Engineer: The target is a MarR family EPS-associated transcriptional regulator from Pseudomonadota, with this sequence: MLDDATRYHLLKLLTEHPESTQRELAAAMGVSLGKTNYCLKALVDKGLVKMGNFRSNPNKDVYAYLLTPEGIQEKARVTVRFLHRKMAEYDTLQAEIAALRREVDGLSASGLDAGRGAA

The starting design is a 69-residue minibinder: SRREELERELEETIRKYKSLIKAHSEYAMYILSKGEESEEDTRIINSLEKEIKKAIKRIMELFDELDAL

Where do they meet?

Analyst: The binder's two helices cover a mixed site. It includes target T15, E16 and P18, a strand surface carrying M51 through R55, A64, L66 and L67, and a helical stretch from P69 to V80. All structures and outcomes here come from computation, with no affinity measured. Each trial is compared with the best design so far, called the reference.

Engineer: The first trial is Y17L/M60N/D67E. Binder Y17 touches target P18 and L66, M60 lies against M51 and G52, and D67 meets F54. Y17 and D67 also hydrogen-bond to the target backbone, at L67 and R55 respectively. What happens?

Analyst: Predicted affinity falls sharply, and the binder cannot be placed reliably. Leucine lacks tyrosine's ring and hydroxyl, which may matter, but the three effects are mixed together.

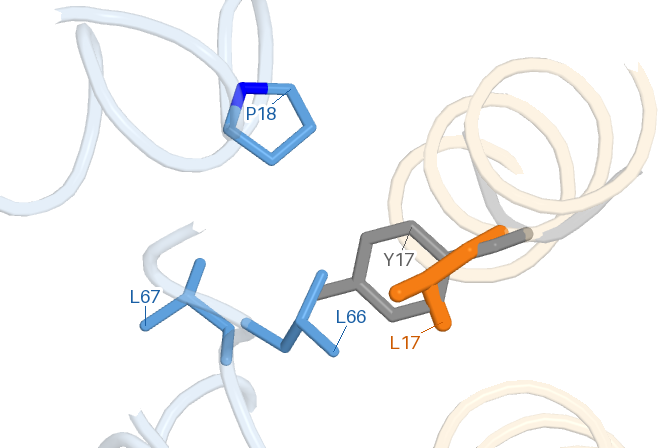
Y17L overlaid on the earlier pose, with the old side chain gray, the new one orange, and target P18, L66 and L67 blue. Dashes in these pictures mark polar contacts in a single prediction; some don't hold up in repeat predictions, and the text doesn't count them.

Engineer: What about L32P/E49F/F63S? Binder L32 touches target A76, E49 touches P69, and F63 rests among G52, N53, F54 and A64.

Analyst: It ranks far lower, with no dependable structure for the complex. Proline can disrupt a helix and serine cannot fill the space of a phenyl ring, so there is more than one plausible cause.

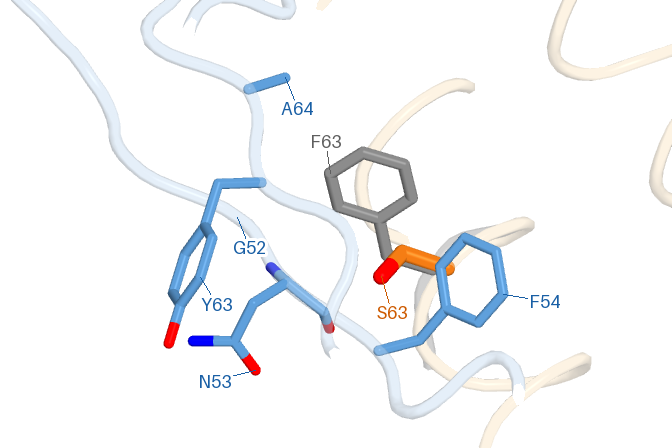
F63S overlaid on the earlier pose, near target G52, N53, F54, Y63 and A64.

Engineer: And M29V/I52W/K53W? Binder M29 meets target A76 and T79, while I52 and K53 both lean on target P69.

Analyst: This variant is predicted to bind worse, and its contacts are uncertain. Adjacent tryptophans might crowd the proline, though the shorter valine could also contribute.

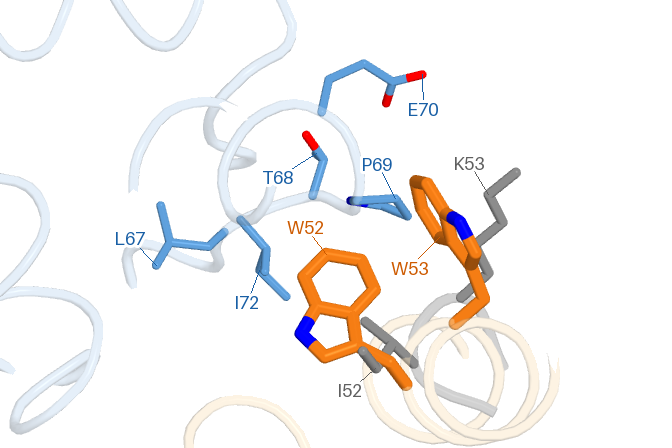
I52W/K53W beside target L67, T68, P69, E70 and I72.

Engineer: D67F replaces the aspartate that touches target F54 and hydrogen-bonds to the R55 backbone. How does it fare?

Analyst: It ranks lower. Phenylalanine still meets target F54, but the hydrogen bond is gone. An added ring apparently does not make up for that polar contact.

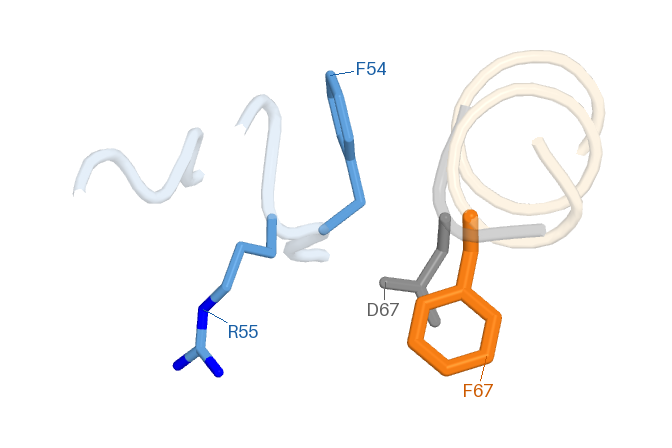
D67F with target F54 and R55.

Engineer: What does M60N do alone, where methionine lies against target M51 and G52?

Analyst: It is predicted to be harmful, and leaves the binder's placement unclear. Asparagine is shorter and more polar, so it probably covers this strand surface poorly.

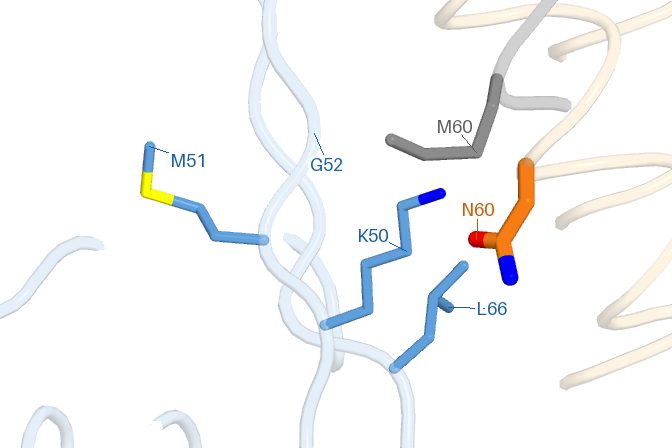
M60N near target K50, M51, G52 and L66.

Engineer: Binder I21 sits between target T15 and I72. How does I21L compare?

Analyst: Predicted affinity falls. Leucine keeps both neighbors, but binder M29 loses target T79. Leucine has the same size as isoleucine and branches at a different carbon, which may shift the fit farther along the helix.

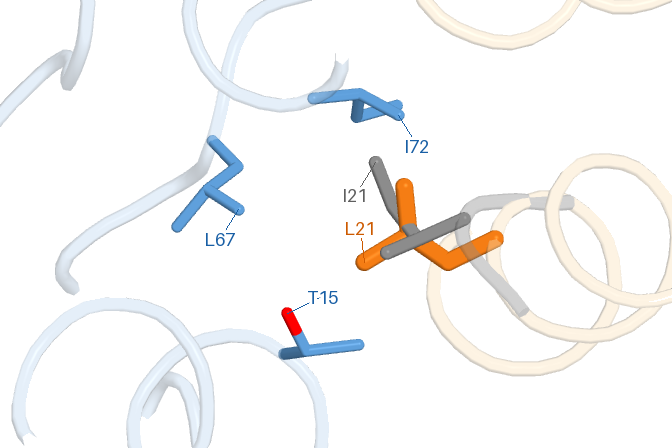
I21L with target T15, L67 and I72.

Engineer: What about F63V, at the ring resting among target G52, N53, F54 and A64?

Analyst: It is predicted to bind much worse, and no trustworthy arrangement emerges. This single substitution shows how much the prediction depends on binder F63. Valine is hydrophobic too, but probably lacks the reach and flat face needed to span that patch.

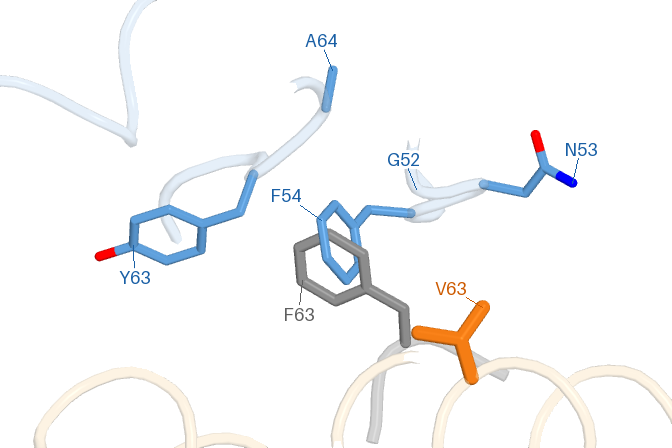
F63V among target G52, N53, F54, Y63 and A64.

Engineer: Next is Y17A/K53F/D67E. Binder Y17 contacts target P18, L66 and L67, K53 contacts P69, and D67 contacts F54 and R55.

Analyst: Predicted affinity falls steeply, and the new contacts cannot be read with confidence. Alanine removes nearly all of the tyrosine side chain, a plausible cost that this trial cannot separate from the others.

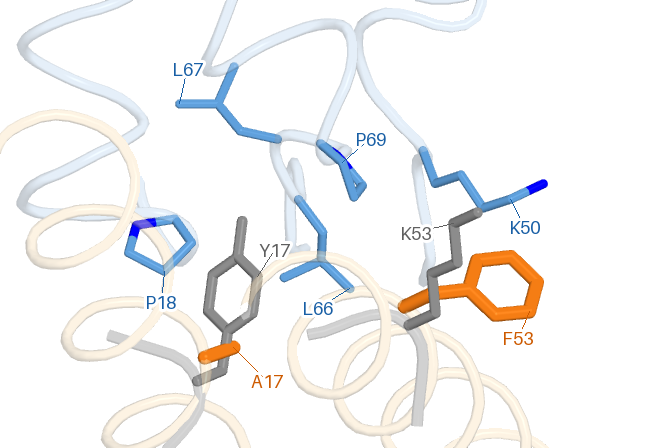
Y17A/K53F overlaid on the earlier pose, with target P18, K50, L66, L67 and P69.

Engineer: Binder L32 touches target A76. What comes of L32W?

Analyst: It ranks lower. Tryptophan meets target V80 and L83 instead, while binder I52 gains target I72 and binder D67 loses its packing against target F54. The bulky ring may be repositioning the binder, so that new contacts at one end cost fit at the other.

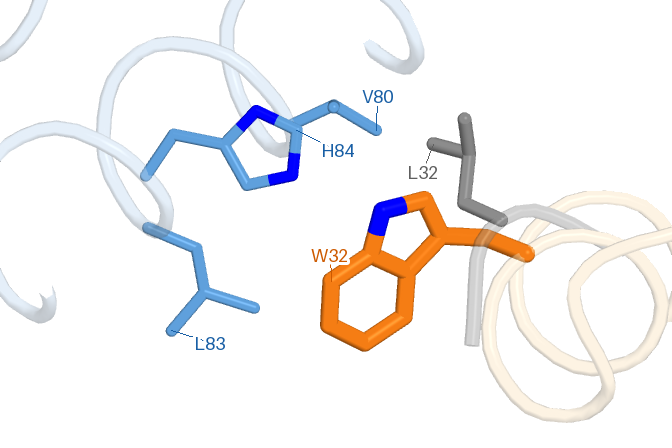
L32W near target V80, L83 and H84, with the old binder overlaid on the new pose.

Engineer: And R3W? Binder R3 only grazes target F54, R55 and S56.

Analyst: It is predicted to be harmless, with no real gain, so the starting design remains the reference. Tryptophan settles against target F54 and S56, but extra contact at this edge seems to count for little.

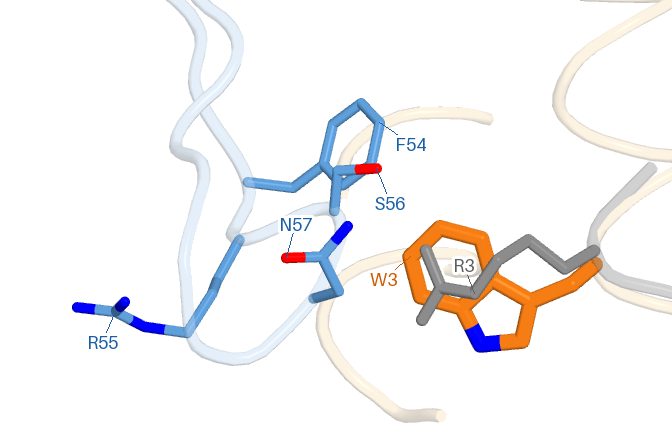
R3W beside target F54, R55, S56 and N57.

Engineer: What does K53F do by itself, replacing the lysine against target P69?

Analyst: It is predicted to be very harmful, with no reliable placement. Target P69 is followed by the acidic E70, so a flexible, positively charged side chain probably suits this spot better than a rigid, uncharged ring.

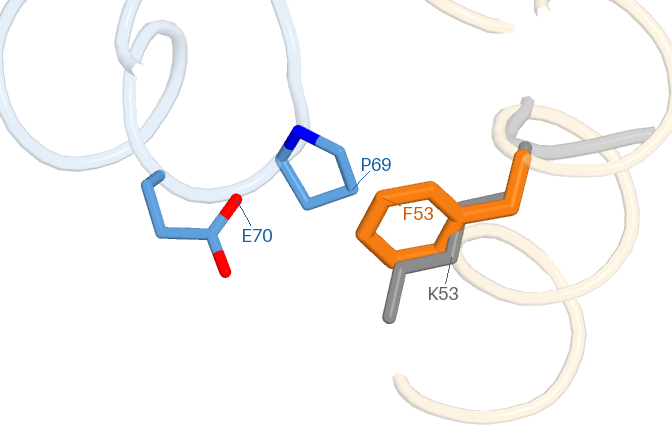
K53F with target P69 and E70.

Engineer: And K53R, replacing that same lysine against target P69?

Analyst: Predicted affinity rises, and K53R enters the reference. Arginine keeps the contact with target P69 and adds a salt bridge to E70. Its longer reach likely lets the hydrocarbon stem lie on the proline while the charged tip meets the carboxylate.

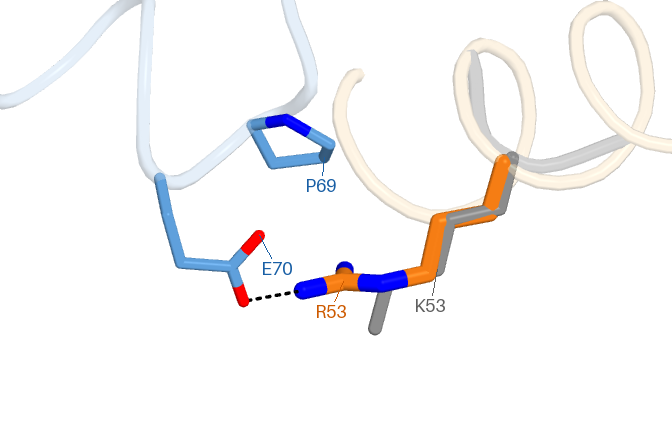
K53R with target P69 and E70.

Engineer: How about Y17L/M29K/F63Y on that background? Binder Y17 meets target P18, L66 and L67, M29 meets A76 and T79, and F63 covers the patch around G52 and A64.

Analyst: It ranks far lower, and its geometry is uncertain. Every variant replacing binder Y17 ranks far lower, but each carries other substitutions. For the same reason, we cannot tell whether F63Y alone would be tolerated.

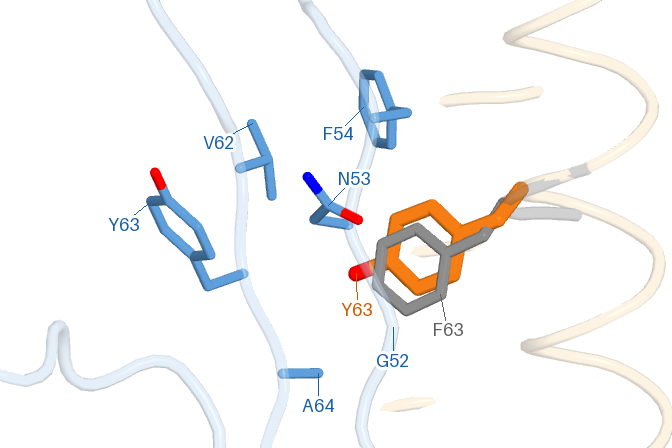
F63Y overlaid on the earlier pose, near target G52, N53, F54, V62, Y63 and A64.

Engineer: Next is S25F/M29L/L32Q. In the reference, binder S25 hydrogen-bonds to target K75, M29 touches A76 and T79, and L32 touches A76 and V80.

Analyst: This one is predicted to bind better, and all three substitutions join K53R in the reference. F25 trades the hydrogen bond for packing across target K75, A76 and T79. L29 keeps methionine's partners, Q32 only brushes target R77 and V80, and binder D67 stops packing against target F54. Broader nonpolar coverage of the target helix is a reasonable explanation, though no substitution can be credited alone.

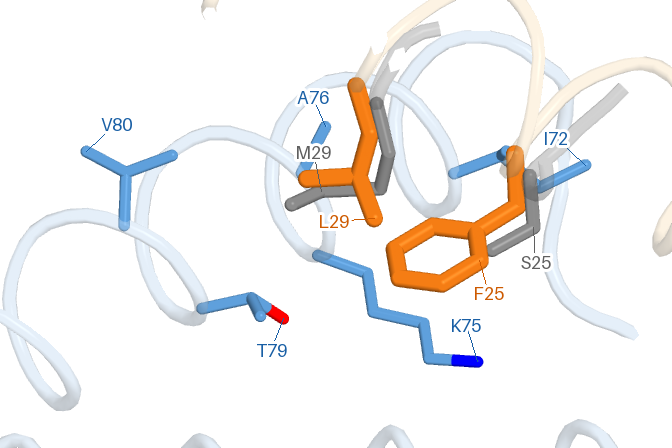
S25F/M29L with target I72, K75, A76, T79 and V80.

Engineer: What about I21Q/E49A/M60L? Binder I21 touches target T15 and I72, E49 touches P69 and now hydrogen-bonds to Q73, and M60 lies against M51 and G52.

Analyst: Predicted affinity falls a long way, leaving no dependable view of the interface. Alanine cannot make glutamate's hydrogen bond, and glutamine brings polarity beside target I72. Either or both could contribute.

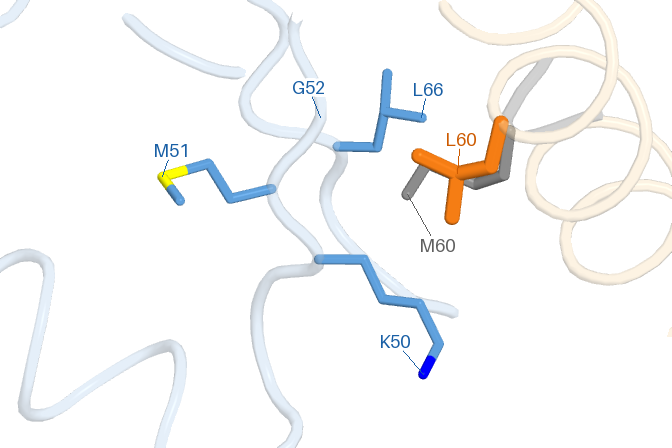
M60L overlaid on the earlier pose, with target K50, M51, G52 and L66.

Engineer: And I21Q/H24F/K54E? Binder I21 meets target T15 and I72, H24 meets I72 and Q73, and binder K54 has no lasting contact with the target.

Analyst: It ranks about the same, so the reference stays. Q21 keeps both neighbors, F24 adds target P69 to histidine's contacts, and E54 still has no steady partner. Binder F25 gains target I72, and Q32 gains R77. Against that, binder E49 approaches the like-charged target E70, Y17 loses target P18, and K18 loses a salt bridge to target E19. Gains and losses may cancel. Glutamine at binder position 21 is tolerated, at least in this company.

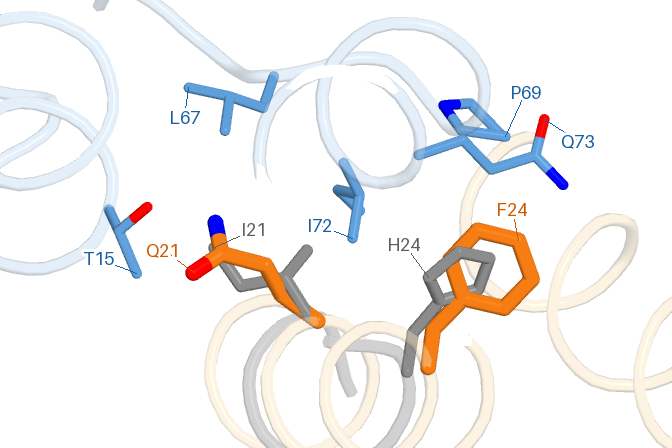
I21Q/H24F near target T15, L67, P69, I72 and Q73.

Engineer: In the reference, binder K18 rests on target P18 and makes that salt bridge to E19. What does K18Y do?

Analyst: It is predicted to bind far worse. Tyrosine keeps target P18 but loses the salt bridge. Although binder Q32 gains target R77, Y17 loses target P18, F25 loses T79, and I56 loses target L66. The charge pair may help seat the binder, but the previous trial loses it at no net cost, so the ring's bulk may matter too.

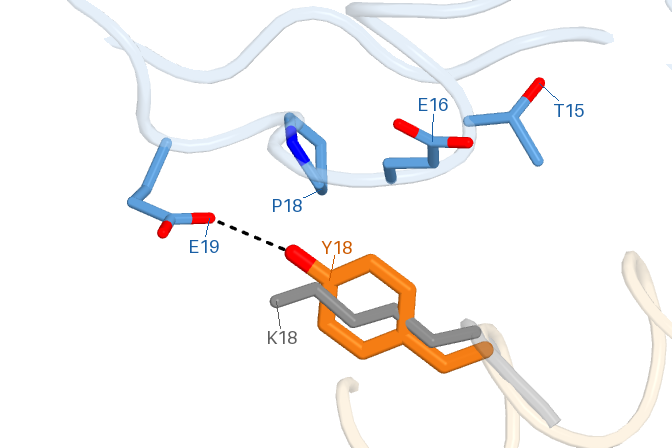
K18Y beside target T15, E16, P18 and E19.

Engineer: How does R3G/I14V/F25V fare? Binder R3 grazes target F54 through S56, I14 grazes P18, and F25 covers K75, A76 and T79.

Analyst: It ranks much lower. G3 and V14 make no sustained contact, V25 only skims target T15, I72 and K75, and binder H24 loses target Q73. Losing the ring's coverage is a likely contributor, though glycine could also loosen the binder's first helix.

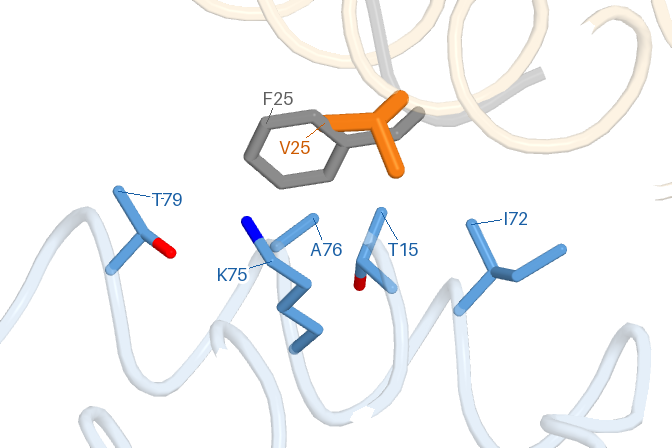
F25V with target T15, I72, K75, A76 and T79.

Engineer: What does M60L do alone, replacing the methionine against target M51 and G52?

Analyst: Predicted affinity is essentially unchanged, and the reference keeps methionine. Leucine meets target K50 and L66 instead, while binder D67 regains target F54 and the hydrogen bond to the R55 backbone. Set beside M60N, this suggests that the position needs nonpolar bulk more than one exact shape. It also points to the other substitutions, or the combination, as the trouble in I21Q/E49A/M60L.

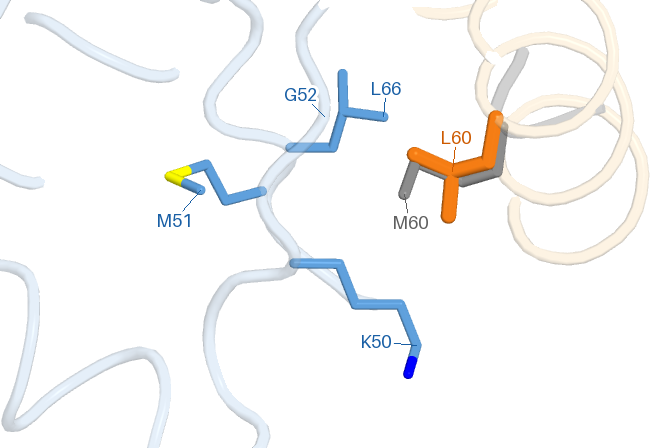
M60L near target K50, M51, G52 and L66.

Engineer: Which design is best overall?

Analyst: S25F/M29L/L32Q/K53R, which ranks far higher than the start and has a confidently predicted interface. Its sequence is: SRREELERELEETIRKYKSLIKAHFEYALYIQSKGEESEEDTRIINSLEKEIRKAIKRIMELFDELDAL

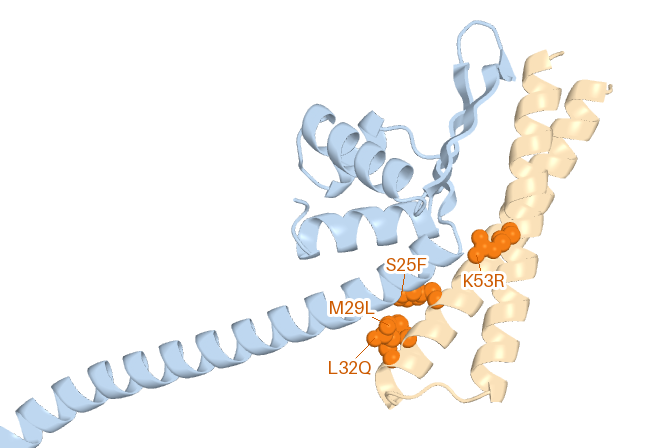
The final complex, with the target pale blue, the binder pale orange, and the S25F/M29L/L32Q/K53R side chains as orange spheres.

Engineer: So what does this target want from a binder?

Analyst: The predictions favor a broad nonpolar face with well-placed positive charges. Over the target's strands, that means binder F63 spanning target G52, N53, F54, Y63 and A64, with methionine or leucine at binder position 60. Binder I56 and I59 cover target L66, and binder L10 and L66 meet target F54, though those four positions are never varied. Binder Y17 looks worth keeping for its packing and its hydrogen bond to the target L67 backbone, on evidence from combined substitutions only.

Along the target helix, they favor binder F25, L29 and Q32 as a set, and isoleucine over leucine at 21. For charge, they favor binder R53 against target E70 and binder K18 against target E19.

They disfavor tyrosine at binder position 18, phenylalanine at 53 or 67, tryptophan at 32, asparagine at 60 and a small side chain at 63. Rings appear most useful where they cover nonpolar surface, and costly where they replace a well-placed charged side chain.